# Editing a nanobody against an Arcanobacterium DUF2314 protein

The target is a DUF2314 domain-containing protein from Arcanobacterium.

Target sequence: MTSIETTHEWELWDAEELAVQLGGFTIPTPEERAAVQPGDIVKLVFGLTEPEGEIAAERMWVIVDGMDAAGYIGTLDSDPEYITSIEAGDEVRFDASHIIEVFDEAAYEAGSGGCGGNCNCSCGK

Starting nanobody, numbered sequentially along the chain: QLQLQESGPGLVKPSETLSLTCTVSGGSISSKYHAWGWIRQPPGKGLEWIGHIYHTGGTNYNPSLENRVTISVDTSKNQFSLKLSSVTAADTAVYYCARGIALLLGPIYFDYRGQGTLVTVSS

Predicted structure:
């Protein structure tokens, strides 16, 4: 797998900054984001550095392959609609601060499920 | 507290250019998470999206208007503007400036809007 030369077309957005700036935008807890392991699939926000047209960012799935001292190493699992400098199969480096969603197959199959397996919410856990 | 205020002439002659400015206060126009837009409401009709601009200068315009519309941003003044050329009576409307959320899929969702200013196109 060949690394893609960075072109300044996009940057990863910080999940907590998004939650602050965009009211009603929810993200996994710091504990949930820190618990991400190889094999997990996470959603990241690829923000266009000079947006034009109808969107400013793409939310794409990344398969977590491993981690090192600098953070996570993953494989882009989505083809971008607007970004041209990266494609599915390419390496993406990120850390827990970029994670806006962790894929939950059980919740996905059940629709928008309740508490999931990680909460002390009123759903009876 | 974020506030948006439209300013500009309320009367424009046919064939001339409608020009409005939106002044943003209580927040910065320089935000990668937002877009800055113009919408209008002709008398007795629904809202029509005109276009939006990002703080970096990129734009997106309603295709029905794109050959007559220019939206600009001046980050040093915390302002953005609308110019609509070659106006006719059909362009008479209440014009609103607005802030949109840049992350959502599909059309930009506007979460803050100014009071609006009536612009009448009349000789």
């Amino acid at each position: 797998m060949t690394s893609i030369e960075t072109t300044h077309e996009w940057e990863l957005w910080d999940a907590e900054e998004l939650a602050v700036q965009l009211g009603g935008f929810t993200i996994p807890t710091p504990e949930e984001r820190a618990a991400v392991q190889p094999g997990d699939i996470v959603k990241l926000v690829f923000g266009l550095t000079e947006p034009e047209g109808e969107i400013a960012a793409e939310r794409m799935w990344v398969i977590v392959d491993g981690m090192d001292a600098a953070g996570y190493i993953g494989t882009l699992d989505s083809d971008p609609e607007y970004i041209t400098s990266i494609e599915a199969g390419d390496e993406v480096r990120f850390d827990a601060s970029h994670i806006i969603e962790v894929f939950d197959e059980a919740a996905y199959e059940a629709g928008s499920g309740g508490c999931g397996g990680n909460c002390n919410c009123s759903c009876g856990k | 507290q974020l506030q948006l205020q439209e300013s500009g002439p309320g009367l424009v002659k046919p064939s001339e250019t409608l020009s409005l400015t939106c002044t943003v206060s209580g927040g910065s126009i320089s935000s990668k998470y937002h877009a800055w837009g113009w919408i209008r409401q002709p008398p007795g009709k629904g809202l029509e999206w005109i276009g939006h601009i990002y703080h970096t200068g990129g734009t997106n315009y309603n295709p029905s208007l794109e050959n007559r519309v220019t939206i600009s941003v001046d980050t040093s003044k915390n302002q953005f503007s609308l110019k609509l050329s070659s106006v006719t009576a059909a362009d008479t409307a209440v014009y609103y400036c607005a802030r949109g959320i840049a992350l959502l899929l599909g059309p930009i969702y506007f979460d803050y809007r100014g009071q609006g200013t009536l612009v009448t196109v009349s000789s």

All structures and effects of edits are inferred from computational prediction, not measured.

## Y33L+L105E

The Y33L+L105E variant is predicted to lose much of its affinity. In the starting design, the first baseline, binder Y33 in CDR1 rests against target W13, E17, L18 and Q21, while L105 in CDR3 has no stable contact. The variant cannot be placed reliably, possibly because leucine covers this patch less well than an aromatic ring.

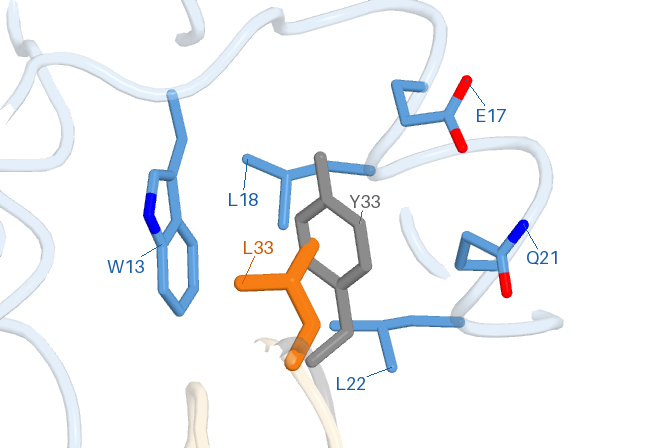
Y33L overlaid on the baseline pose near target W13, E17, L18 and Q21, with the old side chain gray, the new orange and target residues blue. In every panel, a dashed line is a polar contact in that particular model; the description keeps to bonds found in a majority of the models.

## N60Y+L103D

Under N60Y+L103D, interaction with the target is expected to be about unchanged. In CDR3, binder L103 lies against target L18, L22, F25, V45 and R59. Aspartate instead meets target W13 and forms a salt bridge with R59, which may partly repay the lost hydrophobic contact. In CDR2, Y60 touches target G53 and E54, as asparagine does.

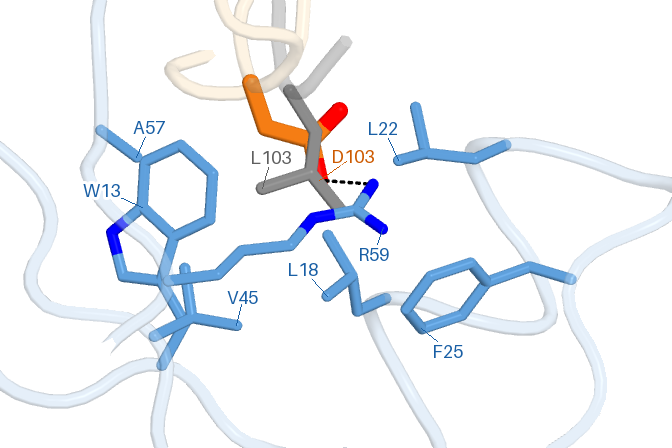
L103D among target W13, L18, L22, F25 and R59.

## H34Y+G58S

The complex bearing H34Y+G58S is modelled as looser than the baseline. Both binder positions originally only graze the target. Y34 now contacts target L22 and hydrogen-bonds to the Q21 backbone, while binder S58 and N60 bond to the backbone of target P51 and G53, respectively. These added contacts do not explain the decline.

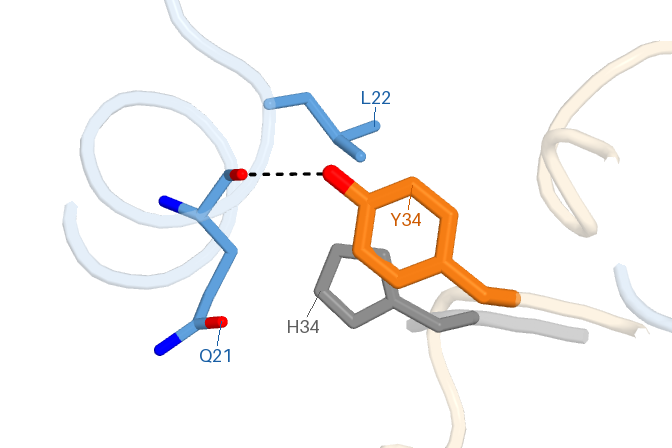
H34Y beside target Q21 and L22.

## H52Q+Y54M

H52Q+Y54M is predicted to be a strongly affinity-reducing change. Binder H52 and Y54, in CDR2, both hydrogen-bond to the backbone of target G53, and Y54 leans on target P51, E52 and A56. No dependable pose emerges, perhaps because two flexible side chains hold this loop less well than two rings.

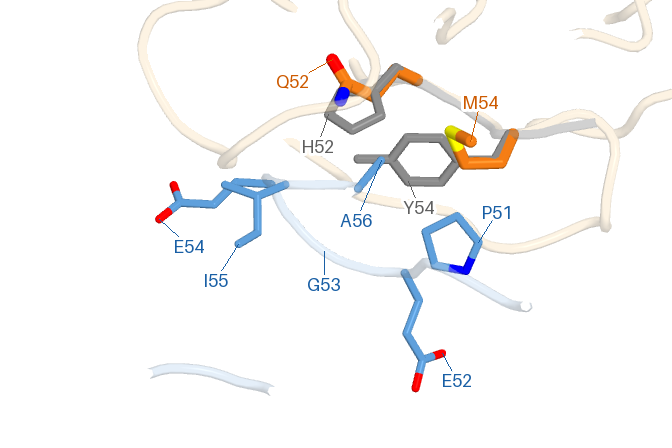
H52Q+Y54M overlaid on the baseline pose along target P51 to A56.

## Y54D+T56W

When modelled, Y54D+T56W appears to impair binding severely. Aspartate replaces the binder's ring with a negative charge near target E52, and tryptophan adds bulk where T56 only skims target T49, E50 and P51. Repulsion and crowding are both plausible, but the variant's placement is too uncertain to tell.

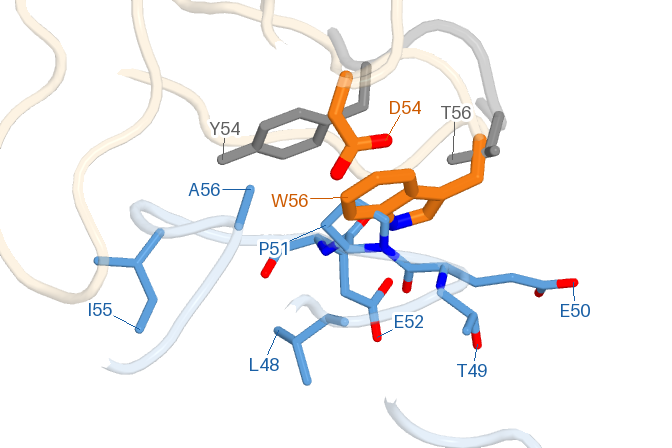
Y54D+T56W overlaid on the baseline pose near target T49, E50, P51 and E52.

## G58I+L103N

The G58I+L103N variant loses predicted affinity sharply and has no reliable pose. Asparagine removes the hydrophobic side chain of binder L103 without offering aspartate's charge to target R59. Isoleucine at binder position 58 may also crowd target P51 and E52.

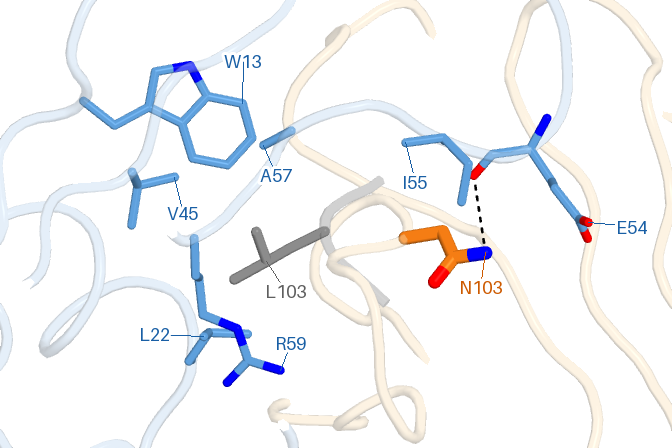
L103N near target W13, L22, V45, A57 and R59.

## K32G+Y33M

Under K32G+Y33M, interaction is expected to be strongly disfavoured. Binder K32 forms a salt bridge with target E11 and lies against W13, and glycine has no side chain for either role. With the Y33 ring also gone, CDR1 probably loses its hold, although the new contacts cannot be established.

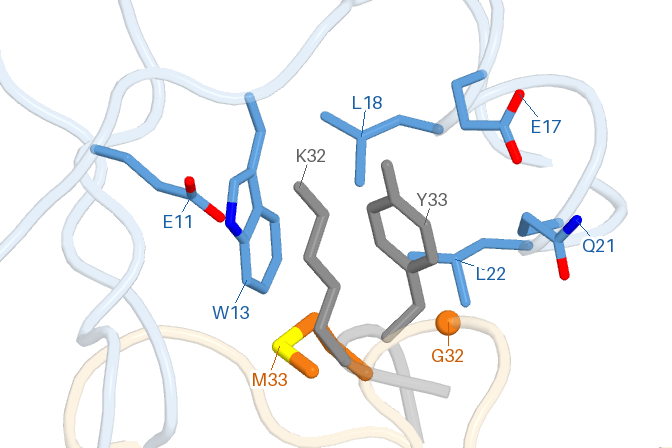
K32G+Y33M overlaid on the baseline pose near target E11, W13, E17 and L18.

## S31Q+Y33T

The computed complex with S31Q+Y33T is likely far looser than the baseline. Binder S31 only brushes target Q21, so suspicion falls on threonine, which is probably too short to span target W13 and the adjoining helix as Y33 does. No trustworthy pose is available to check this.

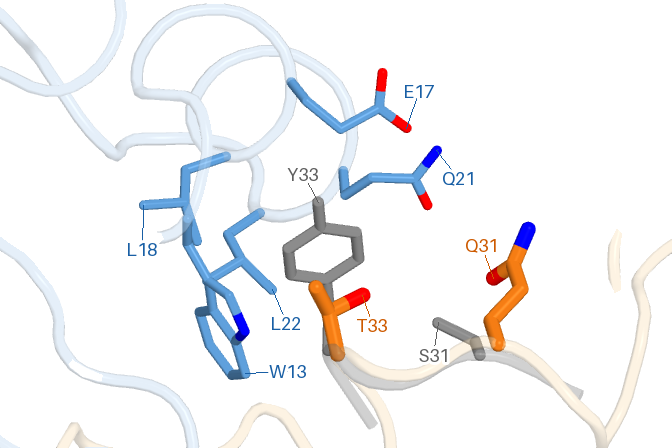
S31Q+Y33T overlaid on the baseline pose near target W13, L18 and Q21.

## N60Y+I108K

N60Y+I108K is predicted to be an affinity-enhancing change, and it becomes the baseline. Binder Y60 keeps asparagine's contacts with target G53 and E54, but offers a broader surface. In CDR3, I108 scarcely reaches target E54, and K108 has no persistent partner, though its charge may suit this acidic loop. The contacts do not show which edit supplies the gain.

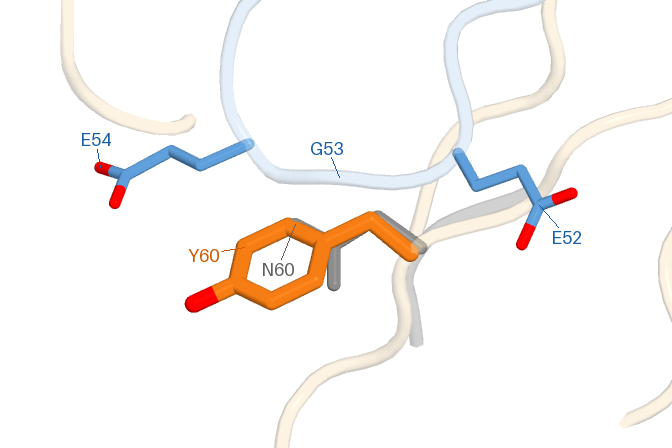
N60Y beside target E52, G53 and E54.

## Y54T+T56I

Modelling Y54T+T56I suggests greatly impaired binding. In the new baseline, binder Y54 contacts target P51, E52 and A56 and bonds to the backbone of G53 and E54. T54 reaches only target P51, bonding to its backbone, while I56 sits against target E50 and P51. The backbone bond between binder A102 and target A56 also disappears. Contact near the loop's start apparently cannot replace the hold further along it.

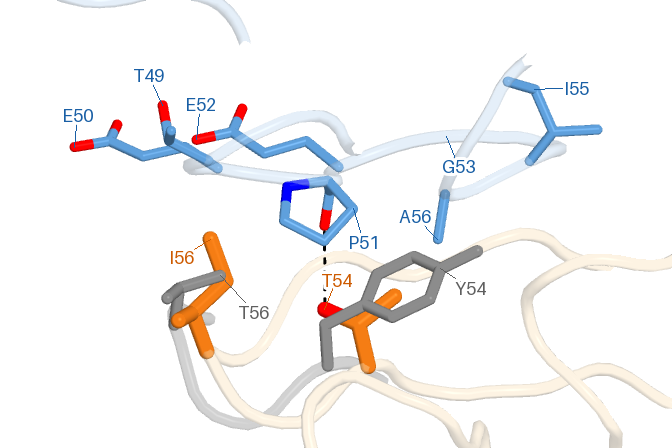
Y54T+T56I near target E50, P51, E52, G53 and A56.

## H52R+Y54P

The H52R+Y54P variant suffers a large loss of predicted affinity. It replaces both binder side chains that bond to the backbone of target G53, and no credible pose results. Proline lacks tyrosine's hydroxyl and may distort CDR2, while arginine may be too long for histidine's place.

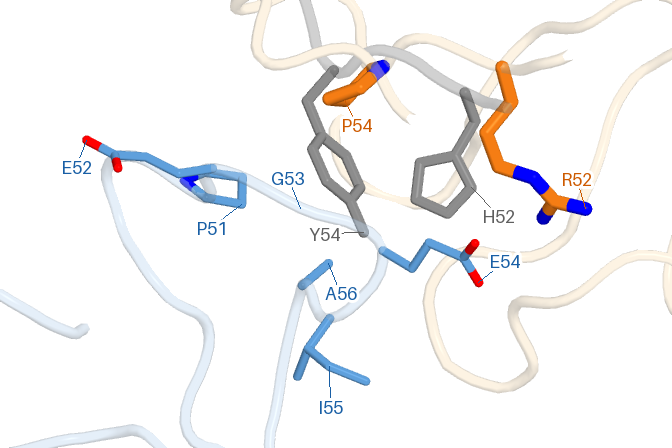
H52R+Y54P along target P51 to A56.

## L105G+P107N

Under L105G+P107N, interaction is expected to be favoured, and both edits join the baseline. Binder P107 hardly meets target E54, whereas N107 lies against it and forms a hydrogen bond. G105 gives up most of leucine's contact with target I55. The new bond and a more pliable CDR3 may outweigh that loss, though neither edit is tested alone.

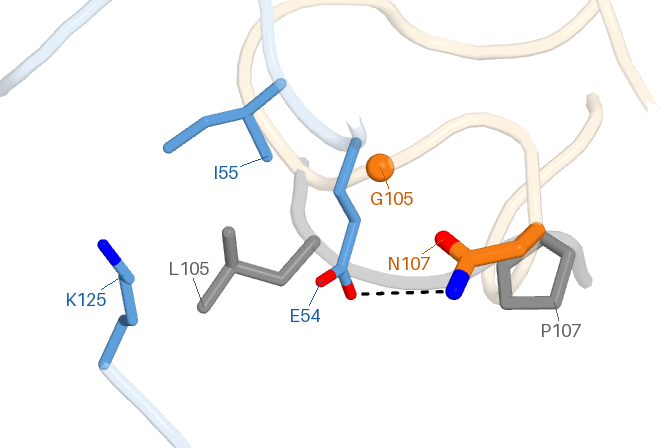
L105G+P107N near target E54 and I55.

## K32R+L103D

The complex bearing K32R+L103D is predicted to be looser than the baseline. Binder R32 preserves lysine's contacts with target E11 and W13. D103 again pairs with target R59 and touches W13, but abandons L18, L22 and F25. Lost hydrophobic packing is a likely cost, which N60Y may have masked in the earlier pairing.

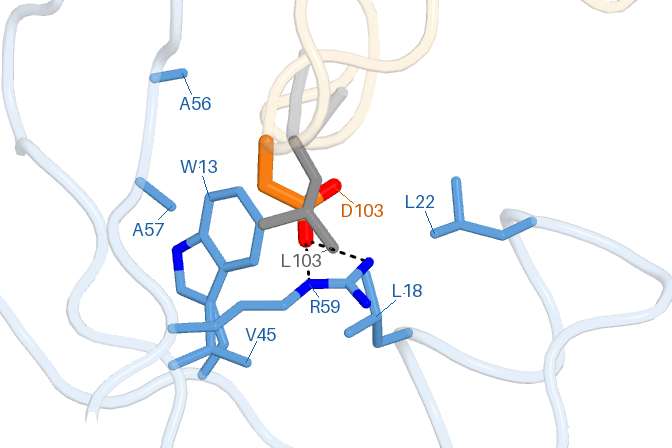
L103D among target W13, L18, L22, A57 and R59.

## G58S+L104I

G58S+L104I is computed to be an affinity-reducing change. Binder S58 again bonds to the backbone of target P51, while Y54 loses contact with target E52. Binder L104 lightly touches target I55, R59, C119 and N120, of which isoleucine retains only I55. Both variants containing G58S decline, hinting that glycine suits this position, although serine is never isolated.

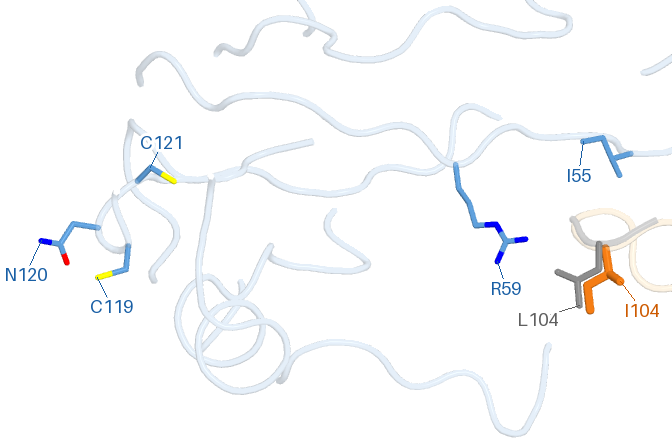
L104I near target I55, R59, C119 and N120.

## Y33S+H34T

In the model, Y33S+H34T appears to weaken binding greatly. Binder S33 still touches target W13 and, along with S31, bonds to target Q21, but tyrosine's contacts with target E17 and L18 vanish. T34 lacks histidine's faint contact with target Q21. Binder L103 also leaves target L18 and L22, suggesting that the original CDR1 helps seat CDR3 against the helix.

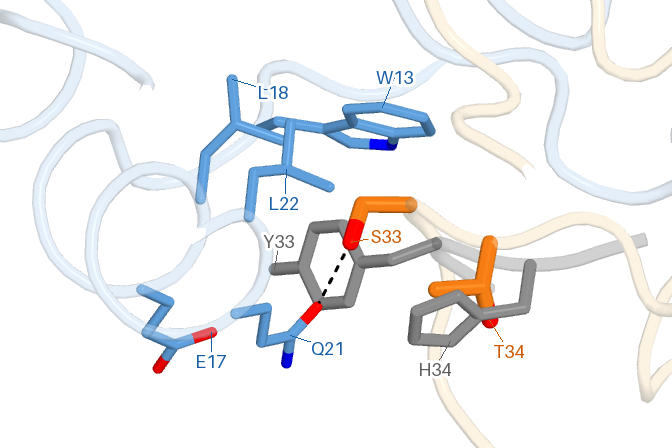
Y33S+H34T near target W13, E17, L18, Q21 and L22.

## S31N+N107S

The S31N+N107S variant is predicted to lose affinity. Binder N31 turns a glancing contact with target Q21 into a hydrogen bond. However, the shorter S107 no longer holds target E54, and binder Y54 loses its packing against target G53. The loop contacts seem to be worth more than the added bond.

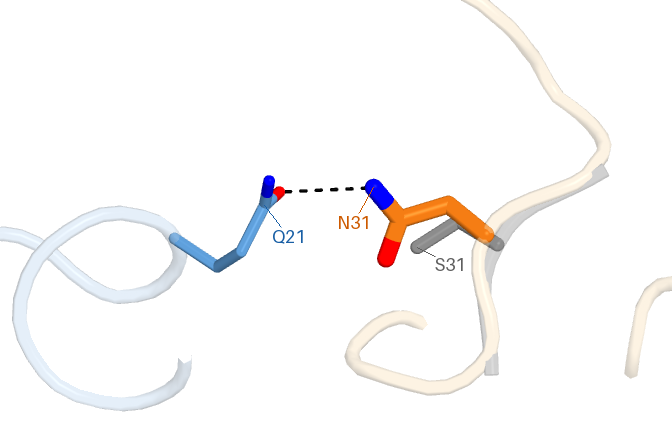
S31N beside target Q21.

## The final design: N60Y+L105G+P107N+I108K

The best design carries N60Y+I108K and L105G+P107N, and is predicted to bind far better than the starting nanobody.

Final sequence: QLQLQESGPGLVKPSETLSLTCTVSGGSISSKYHAWGWIRQPPGKGLEWIGHIYHTGGTYYNPSLENRVTISVDTSKNQFSLKLSSVTAADTAVYYCARGIALLGGNKYFDYRGQGTLVTVSS

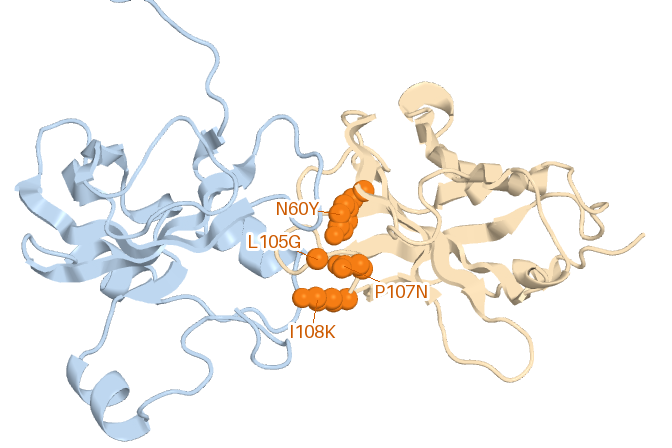
The whole final complex, with the target pale blue, the binder pale orange and side chains that differ from the start as orange spheres.

## What the target wants from a binder

Around the target's helix and nearby W13, the predictions favour aromatic and hydrophobic side chains. Binder Y33 covers target W13, L18 and Q21 and bonds to E17. Binder I101 meets target L22, and L103 fits against target L18, L22, F25, A57 and R59. Alongside them, the positive charge of binder K32 pairs with target E11.

Along the target's acidic loop, they favour rings and well-placed hydrogen bonds. Binder H52 and Y54 bond to the loop's backbone, Y60 lies against it, and A102 pairs backbone to backbone with target A56. Target E54 accepts a hydrogen bond from binder N107 and, in the final complex, forms a salt bridge with binder K108.

Because every variant pairs two edits, single-position preferences remain inferences. The predictions argue most strongly against replacing binder Y33 or Y54, since every such variant fares far worse, and more tentatively against enlarging G58 or making L103 polar. Extra hydrogen bonds to target Q21 or P51 appear only in variants with weaker predicted binding, so the predictions favour preserving the central contacts over adding those bonds.